The starting design was a 92-residue minibinder, modelled with its first helix lying across a bacterial hemagglutinin, or possibly one domain of that protein.

Target sequence: MYQFFELEFGKSLKKKSAKTKIQYDGQSIYKVANKTDNPHLKKGDGYYLDALHGDHIEVINKRGNVKAVLNLDGTLNEKKTEEALKQGRKVKGWK

Starting binder sequence: DDDDDDDEETFLIYILIRIRRLKRKKFKSIAKFIKEVKSTFSQVKNRYGKAIKKSKSVMKAIEELEKAADSGDEKLIKKALKKLEKIVKKLI

Predicted complex (target, then binder):
């Protein structure tokens, strides 16, 4: 997580985020607390760093459903997003 | 909670990804293009039919695309794809 928040996208996103007590696969979930310029990161969304490789973030909506997977530069990772949507990946206990 | 699994945002992103894949893929013939368009949106409707029915603009745009595919007119199909993509992007 520290390395992501040192990147240009990660720095900007962290400023608009609040760390929560909720985790997924040992990764802390951050809540988007303020409006962003990324169409996939809206106020009230959550995100966490991938636990396996740390090379993308997963974005969850208010219901805890993964709605988008973003590369560390904030661009949509279409392949991983499609995989998450097909699996119906959901973080329980998010709200 | 099964009723909550069809998220209004996720179907829009899925449609966008599938359209962009169609736009990038090279097809050996118009017939193969039409077949892939029909197959793609059959899969989309199978997965997200509930969410699509709740969004009349998306539902109508998909219906227009299917009619264009049935016509066999590549230009009409591409126009309908572009229209659907624009609607989806606006709703995301």
């Amino acid at each position: 997580m520290y390395q992501f928040f040192e990147l240009e996208f990660g720095k900007s996103l962290k400023k608009k985020s609040a760390k929560t007590k909720i985790q997924y696969d040992g990764q802390s979930i951050y809540k988007v607390a303020n409006k962003t310029d990324n169409p996939h990161l809206k106020k009230g969304d959550g995100y966490y760093l991938d636990a396996l490789h740390g090379d993308h973030i997963e974005v969850i909506n208010k219901r805890g459903n993964v709605k988008a997977v973003l590369n560390l530069d904030g661009t949509l990772n279409e392949k991983k997003t499609e995989e998450a949507l097909k699996q119906g990946r959901k973080v329980k206990g998010w709200k | 909670d099964d009723d909550d699994d069809d998220d209004e945002e996720t179907f829009l992103i899925y449609i966008l990804i599938r359209i962009r894949r169609l736009k990038r893929k090279k097809f050996k013939s118009i017939a193969k293009f039409i077949k892939e368009v029909k197959s793609t949106f059959s899969q989309v409707k199978n997965r997200y039919g509930k969410a699509i029915k709740k969004s009349k603009s998306v539902m109508k745009a998909i219906e227009e695309l299917e009619k264009a595919a049935d016509s066999g007119d590549e230009k009409l199909i591409k126009k309908a794809l572009k229209k659907l993509e624009k609607i989806v992007k606006k709703l995301i």

All structures and binding changes here were computed, not measured in the lab.

Along that helix, the binder's Thr10, Ile13, Tyr14 and Ile17 rested on a surface formed by target Lys67, Leu76 and the helical stretch from Glu78 to Lys86. Polar contacts flanked them. At one end, binder Asp7 hydrogen-bonded to target Asn61 and Asn65, and binder Glu9 paired with target Lys67. At the other, binder Arg20 and Arg24 formed salt bridges with target Glu78, as binder Arg21 did with target Glu82. Arg47, on the binder's second helix, reached target Lys86, and the terminal Ile92 reached target Lys42.

Each mutant was made from, and compared with, the best design up to that point, called the parent. All substitutions were in the binder.

The first mutant combined Glu9 to Arg with Tyr14 to Asp. Glu9 had bridged to target Lys67 while close to the like-charged Asp45, and Tyr14 had covered target Glu82, Leu85 and Lys86. When these substitutions went in, predicted affinity fell sharply. The binder could not be placed reliably, so no new contacts could be read. Arginine near a lysine and aspartate near a glutamate may both have been repelled, and losing the aromatic ring may have added to the cost.

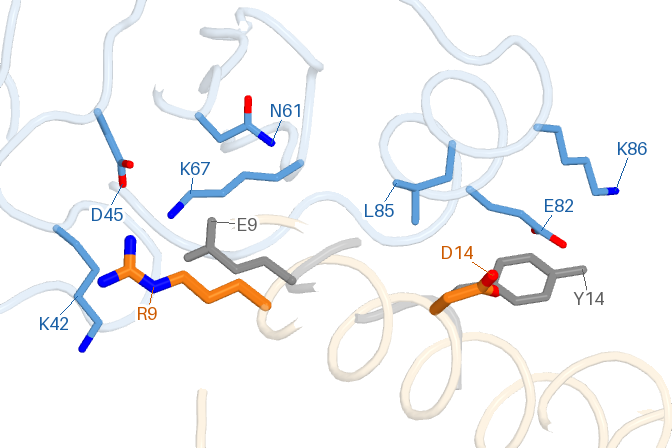
Glu9 to Arg and Tyr14 to Asp, with old side chains gray, new ones orange, and target residues, including Asp45, Lys67 and Glu82, blue. Each close-up shows one of several predicted models, with close polar atoms joined by dashes; only those that persist from model to model count as bonds in the text.

Thr10 to Met came with Arg20 to His. Thr10 had sat against target Lys67 and Leu85, and Arg20 had paired with target Glu78. This mutant was predicted to outperform the parent by a wide margin, and replaced it. Met10 kept the threonine's partners and added target Asn65, while His20 lay against Glu78 and hydrogen-bonded to it. Binder Asp3 also gained a salt bridge to target Arg63. The long, flexible methionine plausibly filled its site better, though either substitution could have supplied the gain.

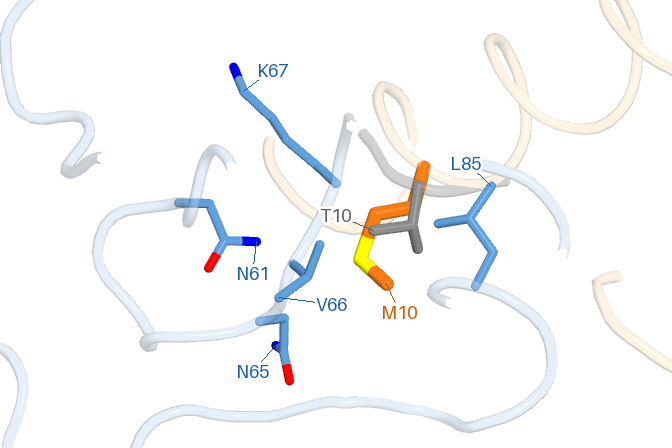
Thr10 to Met, with target Asn65, Lys67 and Leu85.

Asp3 to Glu and Ile17 to Ala followed. Asp3 had bridged to target Arg63, and Ile17 had contacted target Leu76, Glu78 and Thr81. The prediction was essentially no change in binding, so the parent stayed. Glu3 touched Arg63 without a salt bridge, and Ala17 retained only Glu78. A new salt bridge from binder Arg18 to target Glu82 may have offset these losses.

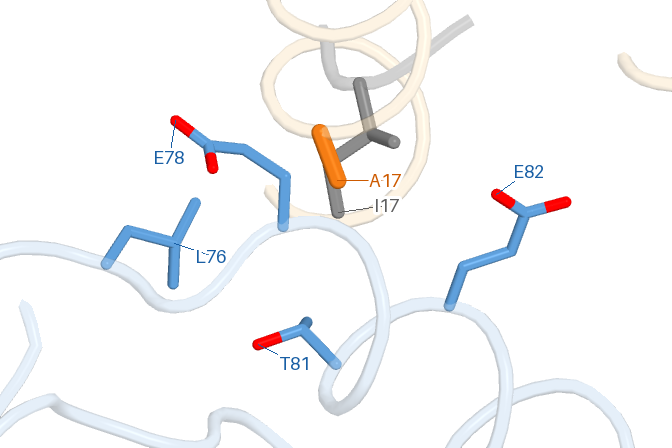
Ile17 to Ala, with target Leu76, Glu78 and Thr81.

Ile13 to Thr was paired with Ile92 to Leu. In the parent, Ile13 lay against target His40 and Lys67, and the backbone of Ile92 hydrogen-bonded to target Lys42. Predicted affinity improved, and both substitutions were carried forward. Thr13 now contacted target Leu76, and Leu92 kept the backbone bond, although salt bridges to target Arg63 and Lys42 disappeared elsewhere. The smaller threonine may have let the helix settle differently, but its effect could not be separated from the leucine's.

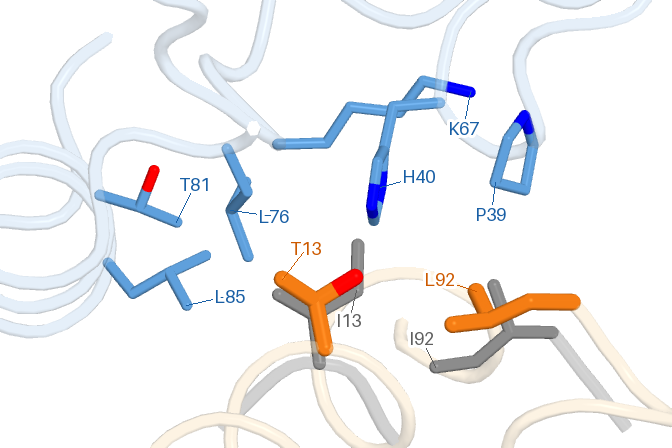
Ile13 to Thr and Ile92 to Leu, with target His40, Lys67 and Leu76.

The next mutant carried Tyr14 to Met, Arg24 to Lys and Gly49 to Pro. Tyr14 had rested on target Glu82 and Leu85, Arg24 had paired with target Glu78, and Gly49 had no lasting target partner. With these in place, modelled affinity dropped steeply. Met14 kept the tyrosine's neighbours, Lys24 only grazed Glu78, and Pro49 stayed off the target, while binder Arg47 lost its contact with target Lys86. Proline could have distorted the second helix, and methionine may have been a poor substitute for a flat ring.

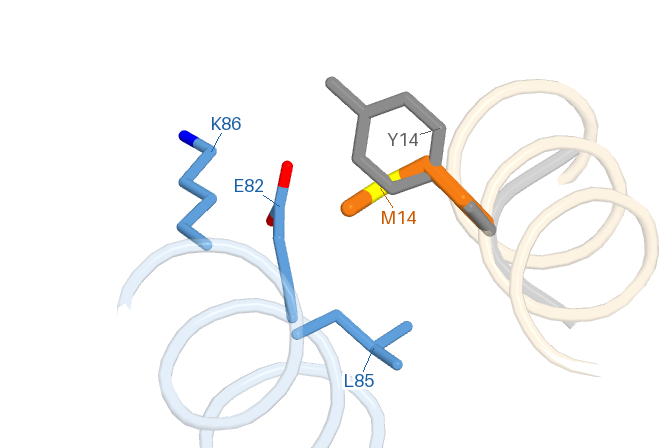
Tyr14 to Met, with target Glu82, Leu85 and Lys86.

Asp2 to Glu and Arg24 to Glu altered a residue that brushed target Arg63 and one that bridged to target Glu78. The mutant was predicted to perform like the parent and was not kept. Neither glutamate held a steady target contact. Since even charge reversal was tolerated, the Arg24 salt bridge probably contributed little, as is common for ion pairs exposed to water.

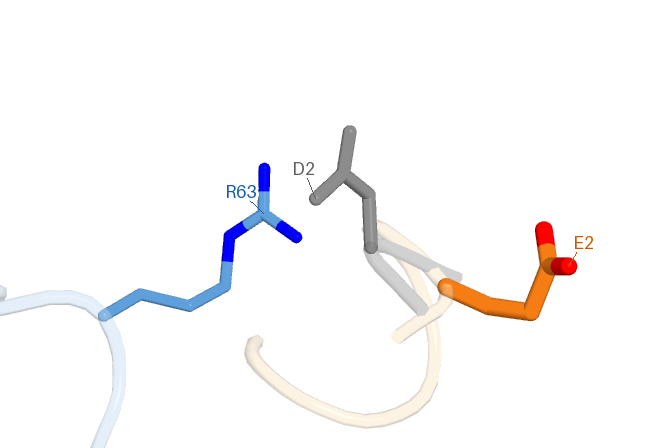
Asp2 to Glu, with target Arg63.

Arg24 to His was then combined with Arg47 to Asp, replacing arginines that had met target Glu78 and Lys86, respectively. The prediction was reduced binding. Neither new residue engaged the target, and binder His20 no longer nestled against Glu78. Given the earlier tolerance at position 24, the loss of Arg47 was the likelier cause. Aspartate had a charge to suit a lysine but was perhaps too short to reach it.

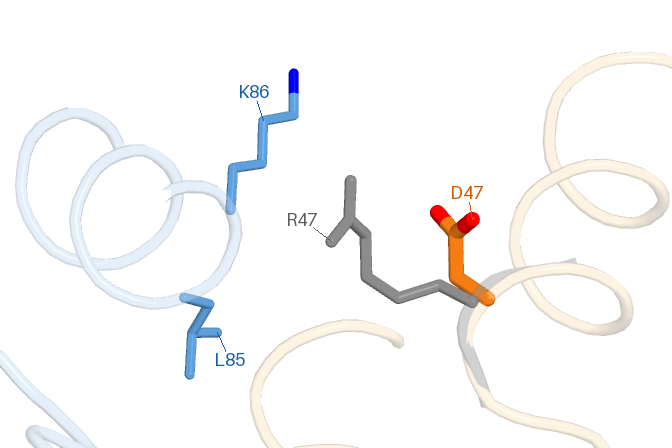
Arg47 to Asp, with target Leu85 and Lys86.

Asp6 to Trp, Thr13 to Gln and Arg24 to His came together. On the target, Asp6 had skimmed Arg63, Thr13 had touched Leu76, and Arg24 had paired with Glu78. Computed affinity was compromised. Trp6 made a backbone hydrogen bond to Arg63, Gln13 bonded to the backbone of target Lys67 and touched Leu85, and His24 had no steady partner. Meanwhile binder Met10 lost target Lys67, and binder Ile17 lost Leu76 and Glu78. The new hydrogen bonds seemed to come at the expense of existing packing.

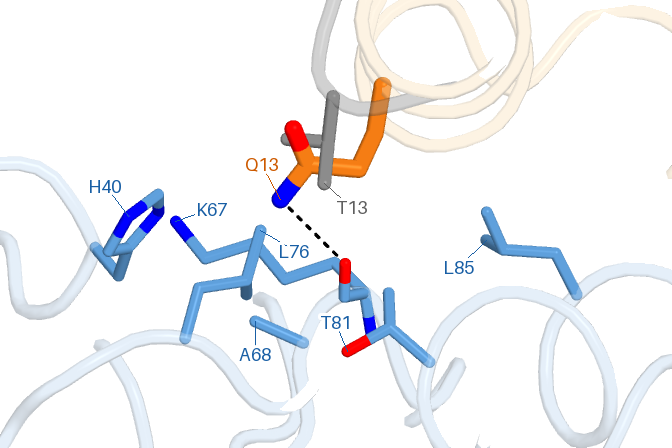
Thr13 to Gln, with target Lys67, Leu76 and Leu85.

Asp5 to Lys accompanied Ile17 to Ala. Asp5 had no stable target contact, whereas Ile17 had lain across target Leu76, Glu78 and Thr81. When these went in, predicted affinity held, and the parent was retained. Lys5 remained free and Ala17 kept only Glu78, but binder Leu16 now met Leu76 and binder Arg18 met target Glu82. Neighbouring side chains apparently covered for the missing bulk.

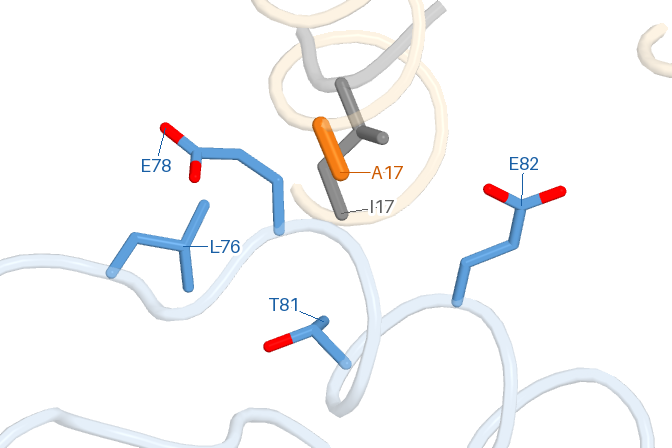
Ile17 to Ala, beside target Leu76, Glu78, Thr81 and Glu82.

Met10 to Leu and Arg21 to Tyr were assessed together. Met10 had touched target Asn65, Lys67 and Leu85, and Arg21 had bridged to target Glu82. In the prediction, this binder underperformed the parent. Leu10 no longer reached Asn65, and Tyr21 found no lasting partner, although binder Arg18 took up a salt bridge with Glu82. Leucine's shorter reach, the loss of Arg21, or both could have been responsible.

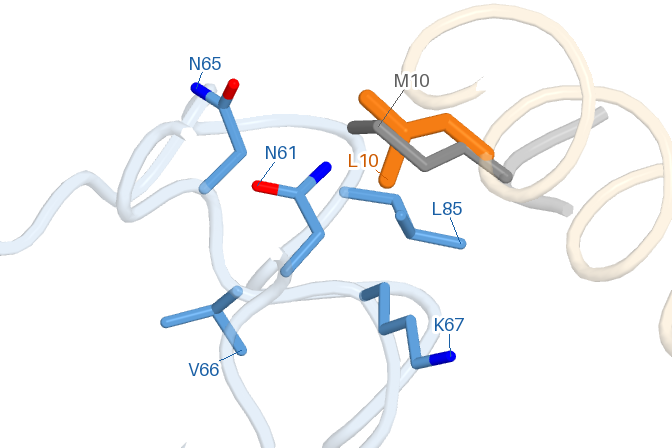
Met10 to Leu, with target Asn65, Lys67 and Leu85.

Another mutant carried Arg21 to Gln, Arg24 to Met and Leu92 to Tyr. The arginines had paired with target Glu82 and Glu78, and the Leu92 backbone had bonded to target Lys42. Binding was predicted to be greatly reduced. Gln21 offered Glu82 a hydrogen bond in place of the salt bridge, Met24 disengaged, and Tyr92 left Lys42 to lie against and hydrogen-bond with target His40. Weaker attraction to Glu82 and a repositioned chain end were both plausible costs.

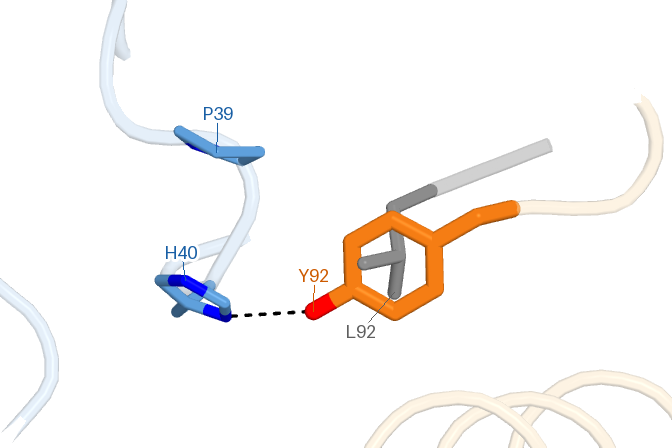
Leu92 to Tyr, with target Pro39 and His40.

Arg24 to Tyr and Arg47 to Asn changed the residues that had bridged to target Glu78 and leaned on target Lys86. Modelled affinity was weakened. Neither replacement kept a steady hold on the target. As with aspartate, a short side chain at position 47 probably could not stand in for arginine, whose hydrocarbon stem can lie alongside that of a lysine.

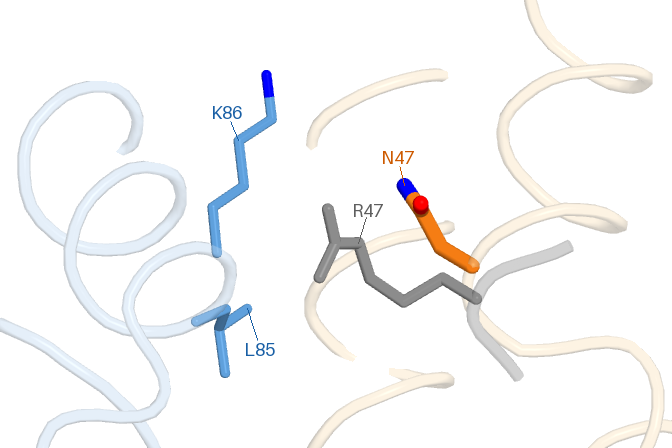
Arg47 to Asn, with target Leu85 and Lys86.

Asp3 to Glu, Ser42 to Ala and Gln43 to Asp all fell at positions without steady target contacts in the parent. With these substitutions, predicted affinity rose, and the mutant became the parent. The new residues also stayed off the target, but binder Tyr14 regained contact with target Lys86, and the charge of binder Arg47 now lay near that same lysine. The contacts did not clearly explain the gain. An indirect effect was possible, since alanine favors helices more than serine does.

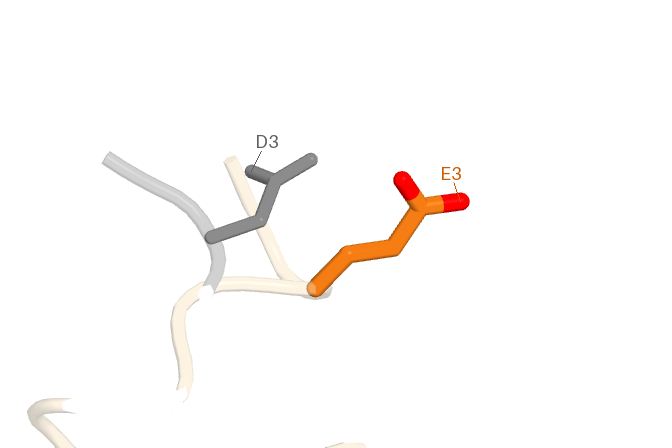
Asp3 to Glu, with no target residue near enough to be drawn.

Ile17 to Ala was next joined by Arg18 to Thr. Ile17 had contacted target Leu76, Glu78 and Thr81, while Arg18 had only brushed target Glu82. The mutant was predicted to bind less well than its parent. Ala17 lost Leu76, which binder Leu16 picked up, and Thr18 settled against Glu82. Arg18 had engaged Glu82 in the earlier Ala17 mutants, so its absence may have made alanine harder to tolerate, though Thr18 could have been costly by itself.

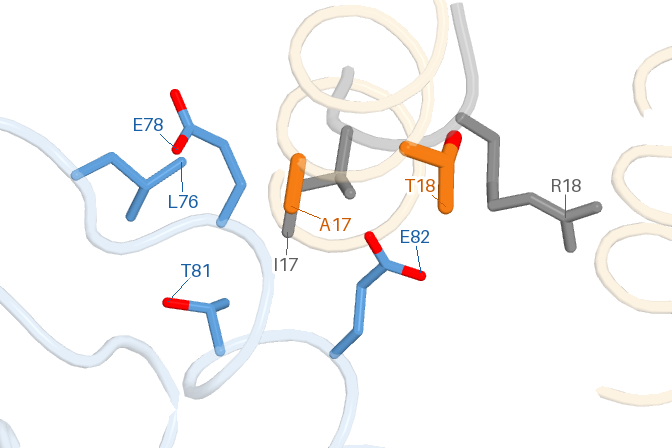
Ile17 to Ala and Arg18 to Thr, with target Leu76, Glu78, Thr81 and Glu82.

Arg47 to Val came with Ser55 to Asn. Arg47 had lain against target Lys86 despite their like charges, and Ser55 had sat in a loop without a target partner. The prediction was a large loss of binding. Neither new residue made a lasting target contact. Acidic, neutral polar and hydrophobic replacements had now all lost Lys86, suggesting that reach mattered at position 47, although none was tested alone.

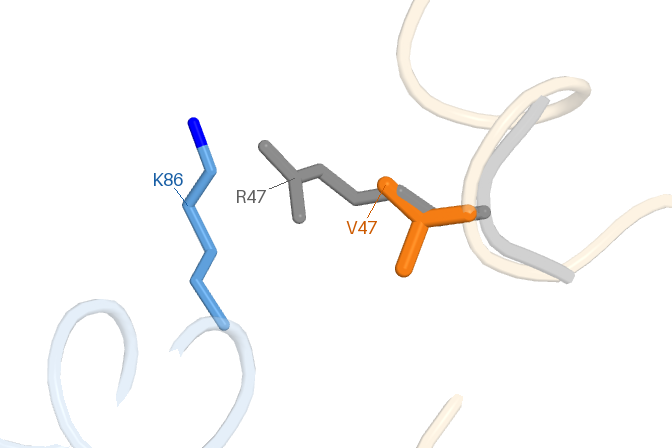
Arg47 to Val, with target Lys86.

Ile17 to Ala, Arg24 to Lys and Tyr48 to Met were combined. On the target, Ile17 had covered Leu76, Glu78 and Thr81, Arg24 had paired with Glu78, and Tyr48 had grazed Leu85. Expected affinity was essentially unaltered, and the parent stayed. Ala17 retained Glu78 and Thr81, Lys24 preserved the salt bridge, and Met48 had no steady contact. None of the original side chains appeared indispensable.

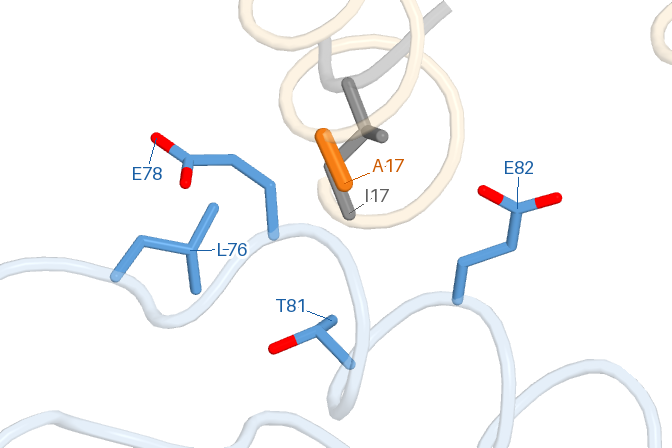
Ile17 to Ala, facing target Leu76, Glu78 and Thr81.

Tyr48 to Val was paired with Leu92 to Lys. Tyr48 had lightly touched target Leu85, and Leu92 had held target Lys42 through its backbone. When these went in, computed affinity fell a long way. Neither new residue engaged the target, and the backbone bond was gone. Lys92 may have been repelled by Lys42, while valine, branched close to the backbone, may have suited the second helix less well than tyrosine or methionine.

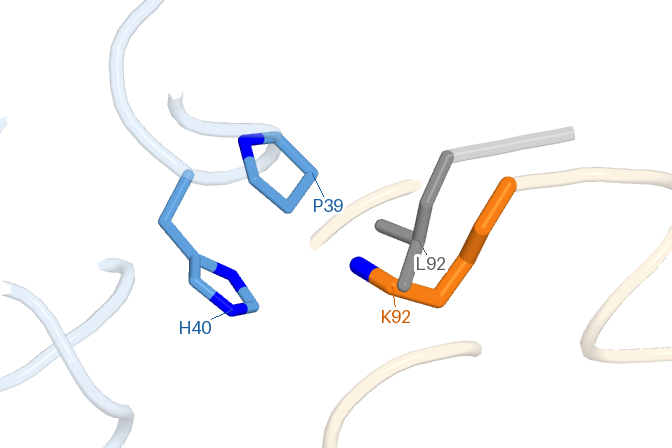
Leu92 to Lys, with target Pro39 and His40.

Asp4 to Glu was assessed with Tyr14 to Met. Asp4 had formed a salt bridge with target Arg63, and Tyr14 had spanned target Glu82, Leu85 and Lys86. The binder was predicted to fall far short of the parent. Glu4 lost the bridge, and Met14 kept Glu82 and Leu85 but missed Lys86. This time no proline accompanied the methionine, which strengthened the case for the tyrosine ring, although the lost salt bridge could also have counted.

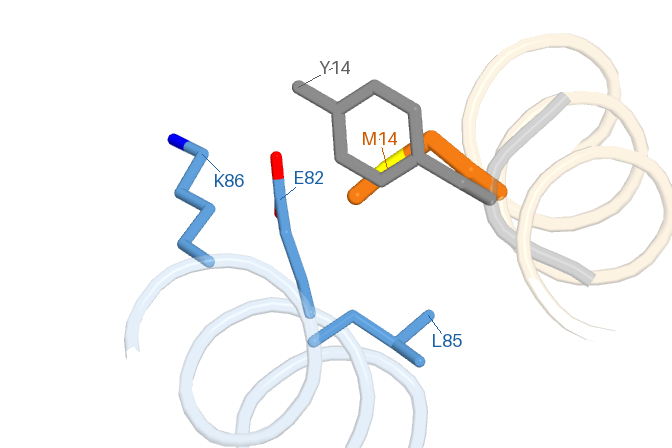
Tyr14 to Met, beside target Glu82, Leu85 and Lys86.

The best design overall carried Asp3 to Glu, Thr10 to Met, Ile13 to Thr, Arg20 to His, Ser42 to Ala, Gln43 to Asp and Ile92 to Leu. It was predicted to bind far better than the starting design, and its interface was modelled with confidence.

Final binder sequence: DDEDDDDEEMFLTYILIRIHRLKRKKFKSIAKFIKEVKSTFADVKNRYGKAIKKSKSVMKAIEELEKAADSGDEKLIKKALKKLEKIVKKLL

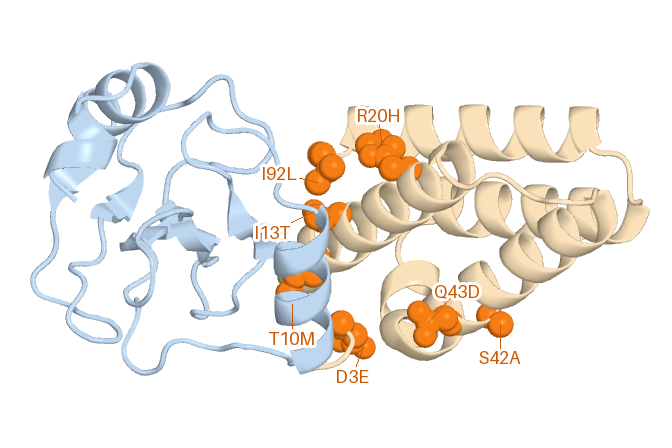
The final complex, with the target pale blue, the binder pale orange, and side chains that differ from the start as orange spheres.

Because substitutions always came in groups, the preferences at single positions remained inferences. The predictions favored a binder helix with a long, flexible methionine at position 10 against target Asn65, Lys67 and Leu85, a small threonine at 13 beside target Leu76, and an aromatic tyrosine at 14 across target Glu82, Leu85 and Lys86. Around this core, they favored histidine at 20 for target Glu78, arginine at 21 for target Glu82, a long arginine at 47 for target Lys86, and an acidic N-terminal stretch near target Arg63. At position 92, they favored leucine with its backbone bonded to target Lys42.

Binder position 24 tolerated even a reversed charge, and position 17 accepted alanine while Arg18 was present. The predictions argued against removing the ring at 14 or the charge at 21, shortening 10 or 47, putting glutamine at 13 or proline in the second helix, and ending the chain with tyrosine or lysine.